The target was a DUF4189 domain-containing protein from Alphaproteobacteria, or possibly one domain of it. Its binding site spanned several strands, their adjoining loops and one face of a helix.

Target sequence: MLRILQTAIVSMALLAGTAMAQSAPQYWVTYAHDTKTGAWGLGWGKTDRQATINDALSRCAKPGCKSGDVTLARCIAAAQGTQGGPWFAAGNDANTAQGHAMRFCRNGGAGSTCEVQAVRCGG

Starting nanobody: QLQLVESGGGLVQAGGSLRLSCTASGSYSLMGWFRQGPGKEREFVAVIVWSTGSTYYVDSVKGRFTISRDNAKNTLYLQMNSLKSEDTAVYYCAAGRDPRFFFFRYWGKGTRVTVSS

Predicted complex (target, then binder):
């Protein structure tokens, strides 16, 4: 059984630039948001798309919660300031996700008041 | 079905300029450029929020690269000036449909840019 054997290819980078990177599990990330109450929640770290959506909705926990776009990524982050938002970003690692979420927040009108509210990663 | 088609890549000498284009077949809230250099991970270059025209760039290209759009042609551009050998990469057009979510569901096949010294 070769669930782990993906690692056996790691030493066999055949030629410079060959992307023999480990095939990562396909984790989903999403968010849910209720624009009336401001509630939000994240879904992450599952290989089932619908289960990830359900996690985000459950964590948002309001009748008006709606899921946003659902995508394959390892990490998701949320940022928010004193107005506008929340703003979300996906990334291959926590720093990338939160950096993009913060940049998105600042460009969305909250400026220097933006702070990372959550970063979640699978795997 | 191809949703994003890049063009404009090529060989250019350091200090030169190149303009990349990406024609989209759908409607998107975010469009941007990523690149993957030899032996490197794919990295963010620039993004435009389609409705507002708001842009931001990775620090290494600020002042040299300009992202822009033509709404009538549904086309995204990347004007690359003062090119350096470090800019050598396959450049990918990318797009997303959720204005609250910095994530790009749609990707082109890429166009190669080689900057020779």
């Amino acid at each position: 059984m070769l669930r782990i054997l993906q690692t056996a290819i790691v030493s066999m980078a055949l030629l410079a630039g060959t992307a023999m990177a480990q095939s990562a599990p396909q984790y989903w990330v999403t968010y849910a948001h209720d624009t009336k109450t401001g509630a939000w929640g994240l879904g992450w770290g599952k290989t089932d798309r619908q289960a990830t959506i359900n996690d985000a909705l459950s964590r948002c926990a309001k009748p008006g919660c709606k899921s946003g776009d659902v995508t394959l990524a390892r990490c998701i982050a949320a940022a928010q300031g004193t107005q506008g938002g929340p703003w979300f970003a996906a990334g291959n690692d926590a720093n990338t996700a939160q950096g993009h979420a913060m940049r998105f927040c600042r460009n969305g009108g909250a400026g220097s008041t933006c702070e990372v509210q959550a970063v979640r990663c699978g795997g | 079905q191809l949703q994003l088609v890049e063009s404009g890549g090529g060989l250019v000498q350091a200090g030169g300029s190149l303009r990349l284009s990406c024609t989209a077949s759908g409607s998107y809230s975010l469009m941007g450029w990523f690149r993957q250099g030899p032996g490197k991970e794919r990295e963010f270059v620039a993004v435009i929020v389609w409705s507002t025209g708001s842009t931001y760039y990775v620090d290494s290209v600020k002042g040299r690269f300009t992202i822009s759009r033509d709404n009538a042609k549904n086309t995204l551009y990347l004007q690359m000036n003062s090119l350096k050998s470090e800019d050598t990469a396959v450049y990918y057009c990318a797009a997303g449909r959720d204005p609250r979510f910095f994530f790009f569901r749609y990707w082109g096949k890429g166009t190669r840019v080689t900057v020779s010294s």

Nothing was measured in a laboratory: all structures and outcomes were computed predictions. Residues are numbered sequentially along each chain, without an antibody scheme.

Initially, the binder's third variable loop (CDR3) paired its backbone with the target strand at Phe88 and Ala90. Binder Leu30, Phe44 and Tyr56 met the helix carrying target His100, Arg103, Phe104 and Asn107.

## Step 1: D98W/R100V/F101V

With D98W/R100V/F101V applied, binding was predicted to weaken greatly. These CDR3 positions had reached target Tyr31, His33 and Asp69, with binder Phe101 also covering target Ile76 and Phe88 to Ala90. Valine probably could not fill that space, but the variant had no reliable pose and the swaps were not separable.

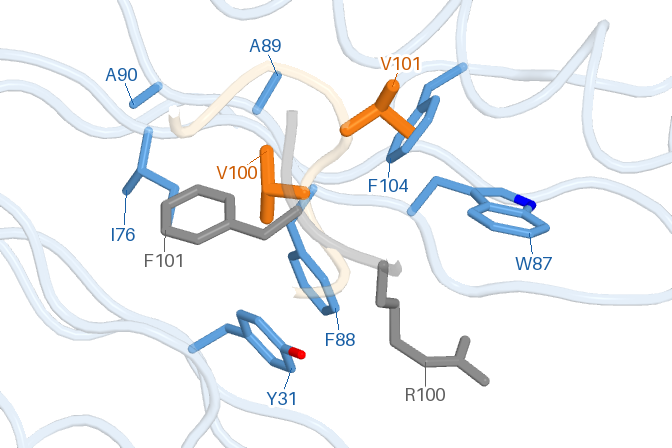
F101V and R100V overlaid on the earlier pose near target Tyr31, Ile76 and Phe88, with old side chains gray, new ones orange and target residues blue. These views use one predicted model apiece and draw its polar contacts as dashes; the text goes by what most predictions agree on, which may be fewer bonds.

## Step 2: V49E/R100N

V49E/R100N was classed as sharply reducing predicted affinity. Binder Val49, in CDR2, had grazed target Phe104, while binder Arg100 had hydrogen-bonded to the target backbone at Gly85 and Pro86. A charge beside a nonpolar ring may have been costly, though the new contacts were uncertain.

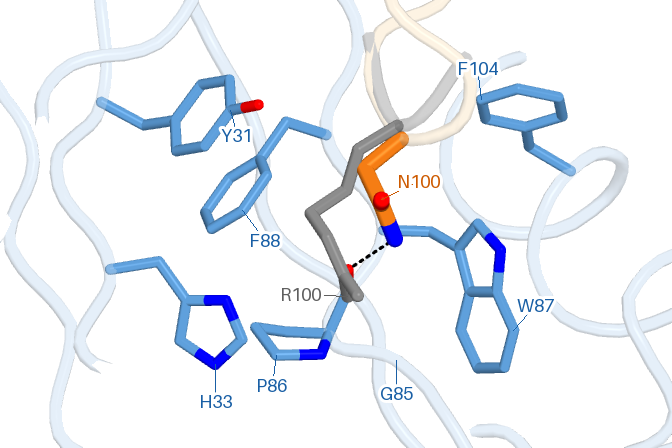
R100N beside target His33, Gly85 and Pro86.

## Step 3: L30I/R105Y

Introducing L30I/R105Y severely impaired modelled binding. Binder Leu30, in CDR1, had rested against target Phe104, and binder Arg105 had formed a salt bridge with target Asp69. Isoleucine branches differently and tyrosine lacks the charge, but no dependable complex emerged to show which mattered.

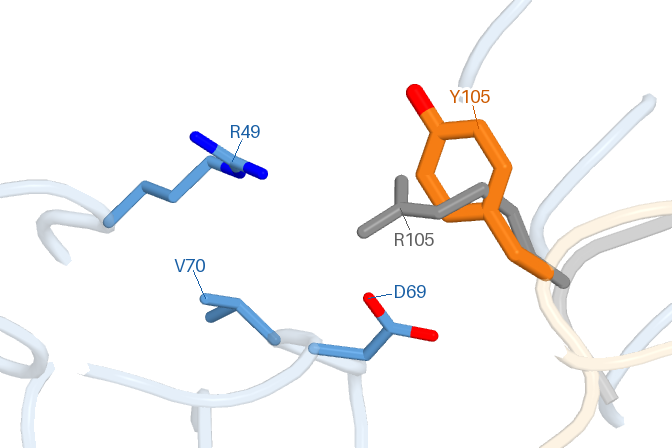
R105Y near target Arg49, Asp69 and Val70.

## Step 4: F101R/F103T/R105Y

As a variant of the working design, F101R/F103T/R105Y was a far weaker predicted binder. It put a charge at the extensively packed binder position 101, removed the ring touching target Thr71 and replaced the partner of target Asp69. Lost aromatic packing plausibly contributed, although the binder could not be placed reliably.

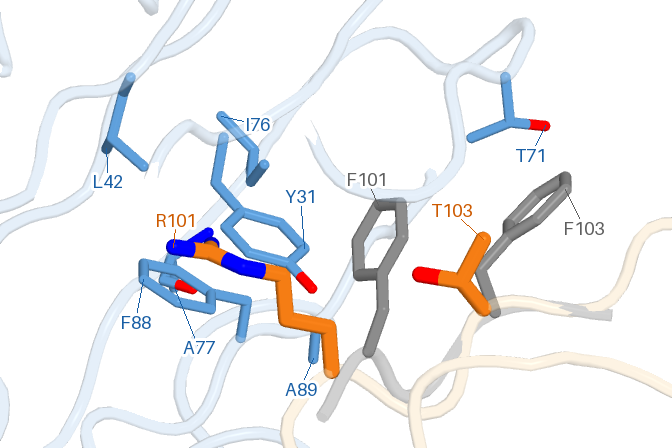
F101R and F103T overlaid on the earlier pose near target Tyr31, Thr71 and Ile76.

## Step 5: S54A/F102G

After S54A/F102G, the complex was expected to form far less readily. Binder Ser54 had only brushed target Asn107, whereas binder Phe102 had bonded to the target strand and packed against target Ala89, His100 and Phe104. Glycine's missing side chain and extra flexibility offered the likelier explanation; the resulting pose was uncertain.

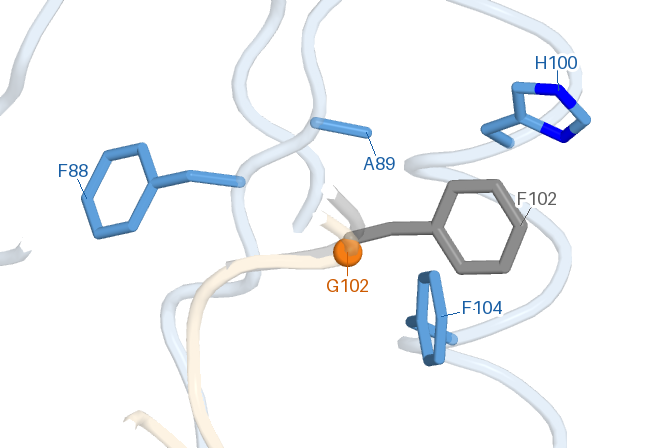
F102G among target Phe88, Ala89, His100 and Phe104.

## Step 6: D98R/F101H/F103T

Applying D98R/F101H/F103T was predicted to weaken binding drastically. The swaps reversed the charge of the residue hydrogen-bonded to target Tyr31 and made two packed phenylalanines smaller and more polar. No credible pose remained, perhaps because the loop lost nonpolar surface.

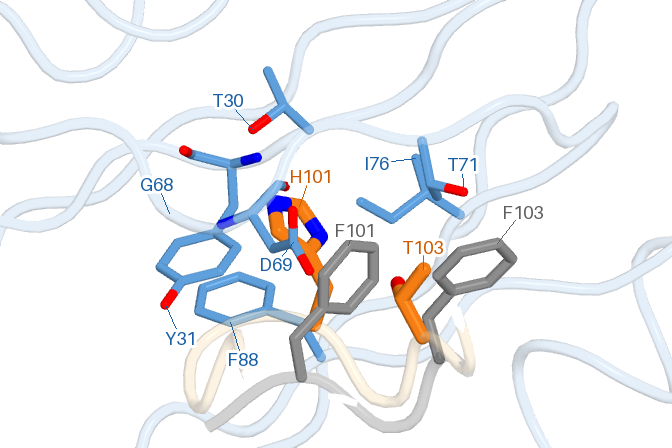
F101H and F103T overlaid on the earlier pose near target Tyr31, Asp69 and Thr71.

## Step 7: R100N/R105Y

R100N/R105Y was computed to be strongly affinity-reducing. Binder Asn100 kept the backbone bonds to target Pro86 and Phe88 and met Trp87, but lost His33 and Gly85. Binder Tyr105 still bonded to target Val70, while packing replaced the salt bridge to Asp69. These modest changes did not clearly explain so large a loss.

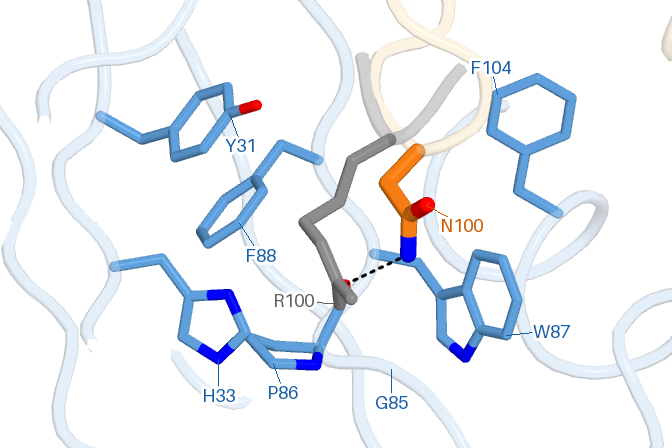
R100N beside target Pro86, Trp87 and Phe88.

## Step 8: V49I/R100F/R105A

When introduced, V49I/R100F/R105A had little effect on predicted binding and was not kept. Binder Ala105 gave up the salt bridge, and binder Phe100 traded bonds to target Gly85 and Pro86 for packing against Tyr31. Binder Ile49 engaged target Phe104 and Asn107, and binder Thr52 bonded to the latter's backbone, so gains may have offset losses.

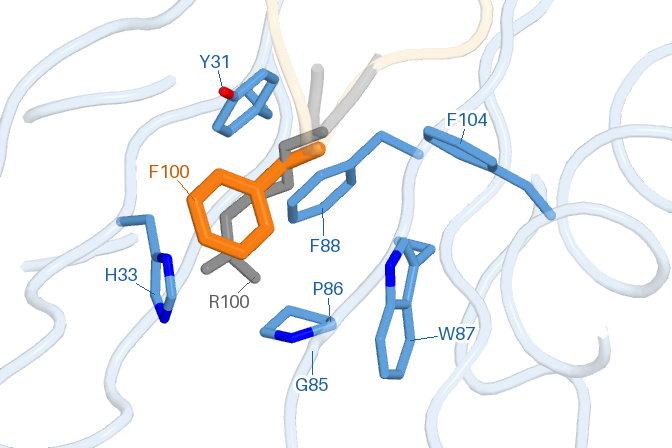
R100F beside target Tyr31, His33 and Phe88.

## Step 9: V49I/F102W

The V49I/F102W variant was predicted to bind about as well as the working design, which stayed unchanged. Binder Ile49 again reached the helix, but binder Trp102 lost contact with target Phe104 and the backbone bond to Ala90. The larger ring may have cancelled a benefit from isoleucine.

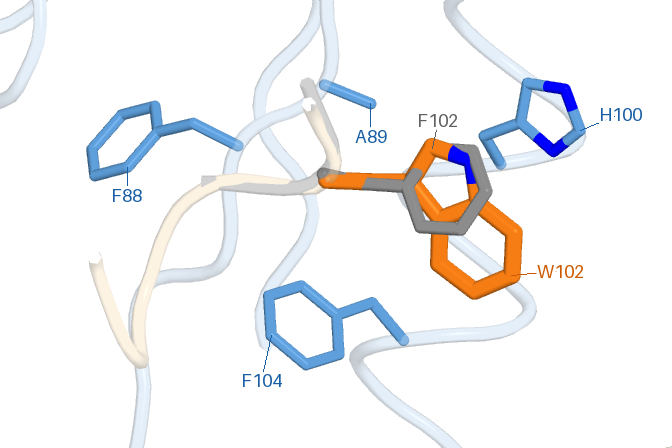
F102W among target Phe88, Ala89, His100 and Phe104.

## Step 10: D98Y/F101M

With D98Y/F101M, the complex was expected to form much less readily. Both original residues had contacted target Tyr31 and Asp69, and their replacements could not be positioned with confidence. Tyrosine may have been too bulky, or flexible methionine a poor substitute for a flat ring.

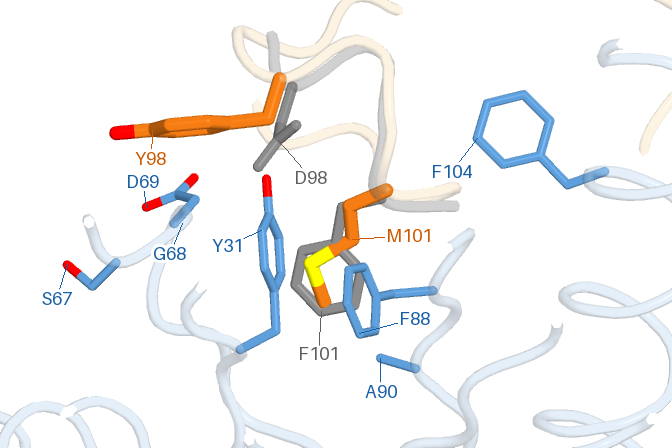
F101M and D98Y near target Tyr31, Asp69 and Phe88.

## Step 11: S29A/R100H

Applying S29A/R100H was predicted to strengthen binding, and both swaps entered the working design. Binder His100 kept the bonds to target Pro86 and Phe88, exchanging His33 and Gly85 for packing and a hydrogen bond with Trp87. Binder Ser54 gained a bond to target Asn107, while binder Asp98 lost some contacts. A compact polar ring may have suited the strand edge, although an indirect effect of binder Ala29, which made no steady contact, remained possible.

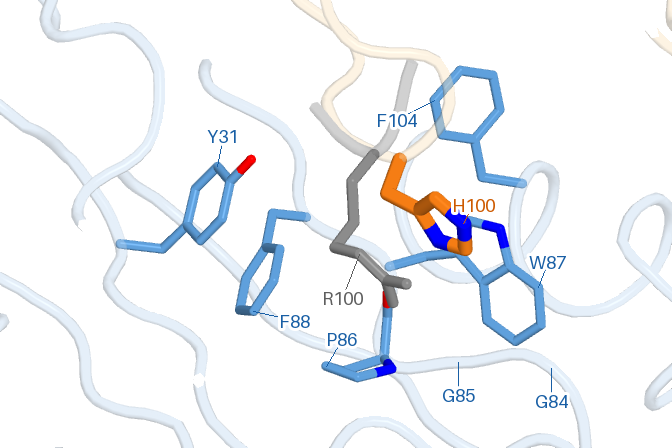
R100H beside target Pro86, Trp87 and Phe88.

## Step 12: F101L/F102P/R105Y

F101L/F102P/R105Y was classed as greatly lowering predicted affinity. Both central rings and the charge facing target Asp69 were removed, leaving no trustworthy pose. Proline also lacks a backbone amide hydrogen, which probably disrupted pairing with the target strand.

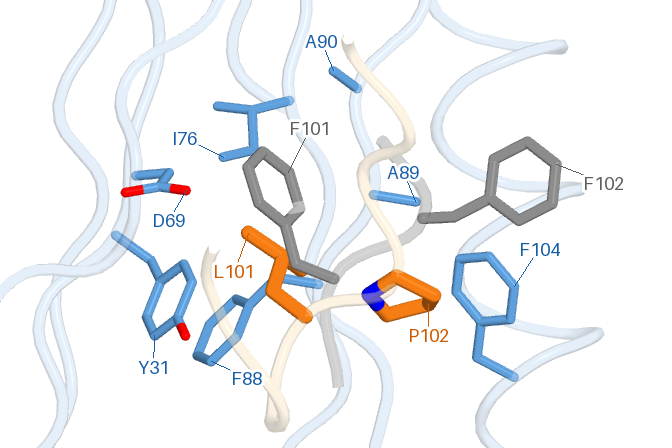
F101L and F102P near target Tyr31, Phe88, Ala90 and Phe104.

## Step 13: V49I/W50A/G96S

Introducing V49I/W50A/G96S improved modelled binding, and all three swaps were carried forward. Unlike the shorter valine, binder Ile49 packed against target Phe104 and Asn107. Binder Asp98 regained its contacts, although some polar links disappeared, including that from binder His100 to target Trp87. Binder positions 50 and 96 made no steady contact before or after, but may have helped by shaping their loops.

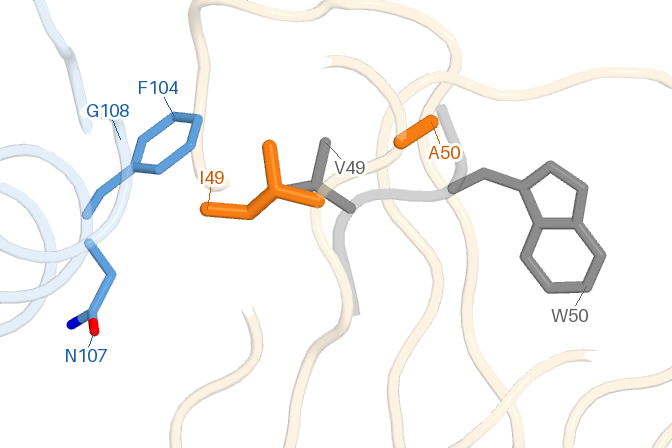
V49I and W50A with target Phe104, Asn107 and Gly108.

## Step 14: I49V/H100Q

Relative to the working design, I49V/H100Q was a weaker predicted binder. Binder Val49 scarcely reached target Phe104. Binder Gln100 preserved the backbone bonds and added a hydrogen bond to target His33, but stopped packing against Phe88. Reduced packing at either position could have explained the decline.

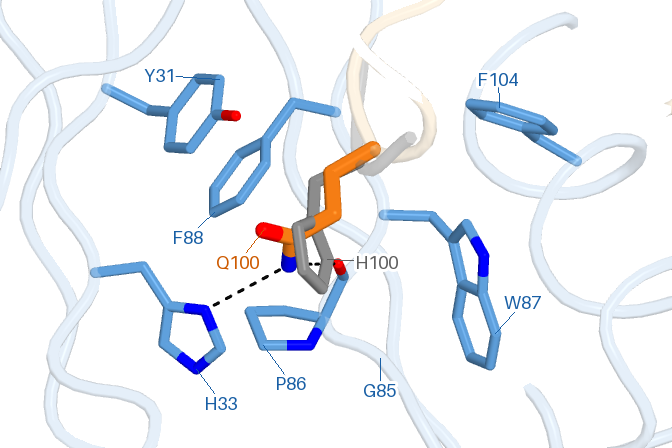
H100Q beside target Tyr31, His33, Pro86 and Phe88.

## Step 15: D98N/F103W/R105S

Following D98N/F103W/R105S, the complex was expected to form far less readily. Binder Asn98 still bonded to target Tyr31, and binder Trp103 added a bond to target Thr71. However, binder positions 98 and 105 both lost target Asp69, and binder His100 lost its packing, suggesting a loosening across the loop.

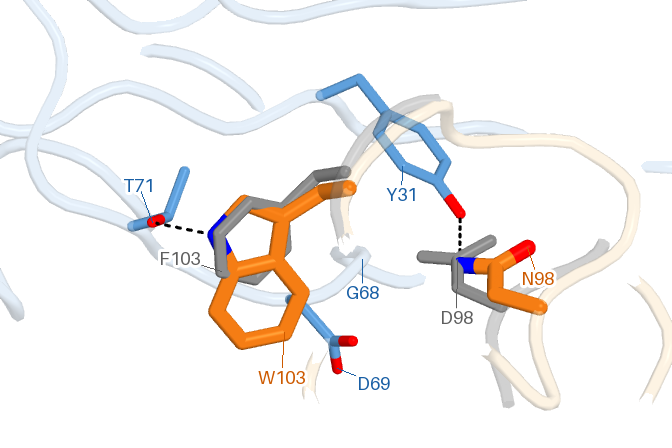
F103W and D98N near target Tyr31, Asp69 and Thr71.

## Step 16: S54G/R105K

With S54G/R105K applied, binding was predicted to strengthen, and the pair was adopted. Binder Lys105 retained the salt bridge to target Asp69 without arginine's bond to Val70, while binder Gly54 lost serine's bond to target Asn107. The contacts did not explain the gain, but suggested that neither hydrogen bond was essential.

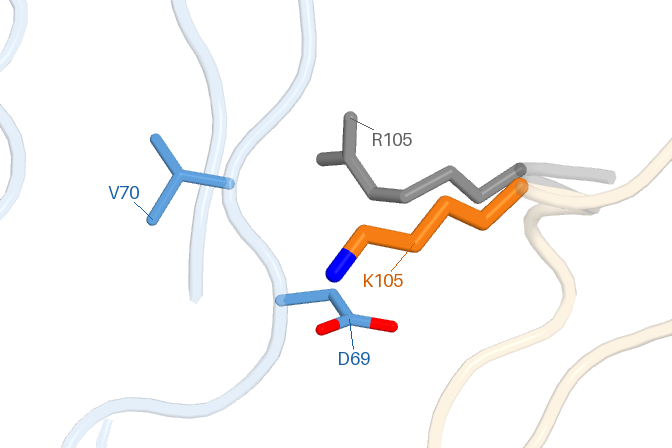
R105K beside target Asp69 and Val70.

## Step 17: G54L/T55N/D98H

G54L/T55N/D98H was computed to reduce affinity steeply. Binder Leu54 packed against target Trp87, Asn107 and Gly108, while binder Ile49 and Thr52 lost helix contacts, as though displaced by its bulk. Binder His98 bonded to target Asp69 but lost Tyr31, another possible cause. Binder position 55 stayed peripheral.

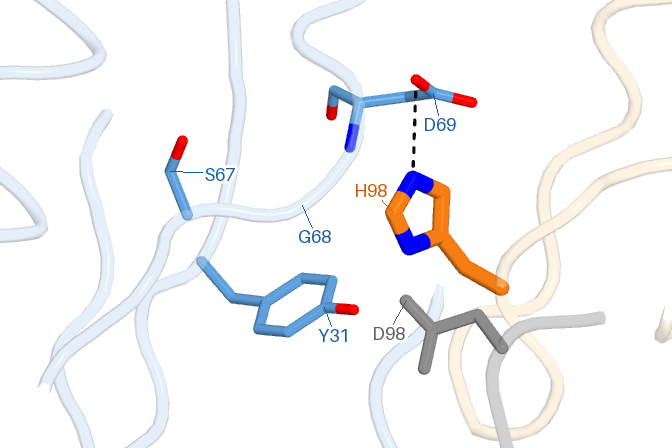
D98H near target Tyr31, Gly68 and Asp69.

## Final design and target preferences

The best design came from step 16 and carried S29A/V49I/W50A/S54G/G96S/R100H/R105K. Its interface was confidently modelled, and its predicted binding was far better than at the start.

Final sequence: QLQLVESGGGLVQAGGSLRLSCTASGSYALMGWFRQGPGKEREFVAVIIASTGGTYYVDSVKGRFTISRDNAKNTLYLQMNSLKSEDTAVYYCAASRDPHFFFFKYWGKGTRVTVSS

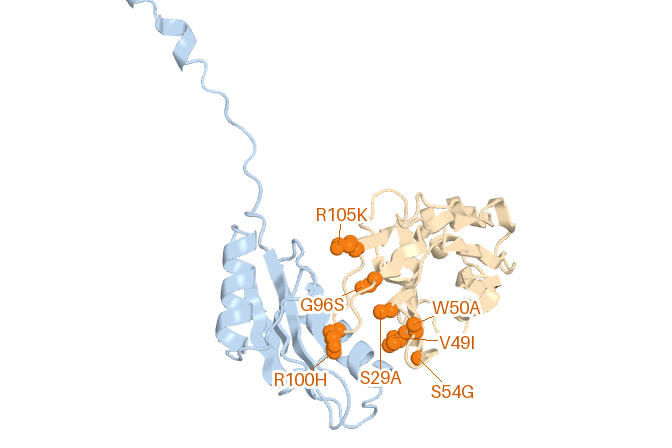
The final complex, with the target pale blue, the binder pale orange and side chains differing from the start as orange spheres.

The predictions favored a CDR3 whose backbone paired with target Phe88 and Ala90, with binder Phe101 covering the strands, Phe102 bridging to the helix and Phe103 lying against target Thr71. Around this core, the best combination placed histidine at binder position 100, aspartate at 98 to bond with target Tyr31, and lysine at 105 opposite target Asp69. The helix was best served by nonpolar binder Leu30 and Ile49, aromatic Phe44 and Tyr56, and a hydrogen bond from Thr52.

The predictions disfavored replacing binder Asp98, Phe101 or Phe103, and placing glycine or proline at 102, asparagine at 100, tyrosine at 105, glutamate at 49 or leucine at 54. Because every step combined swaps, these single-position preferences remained inferences.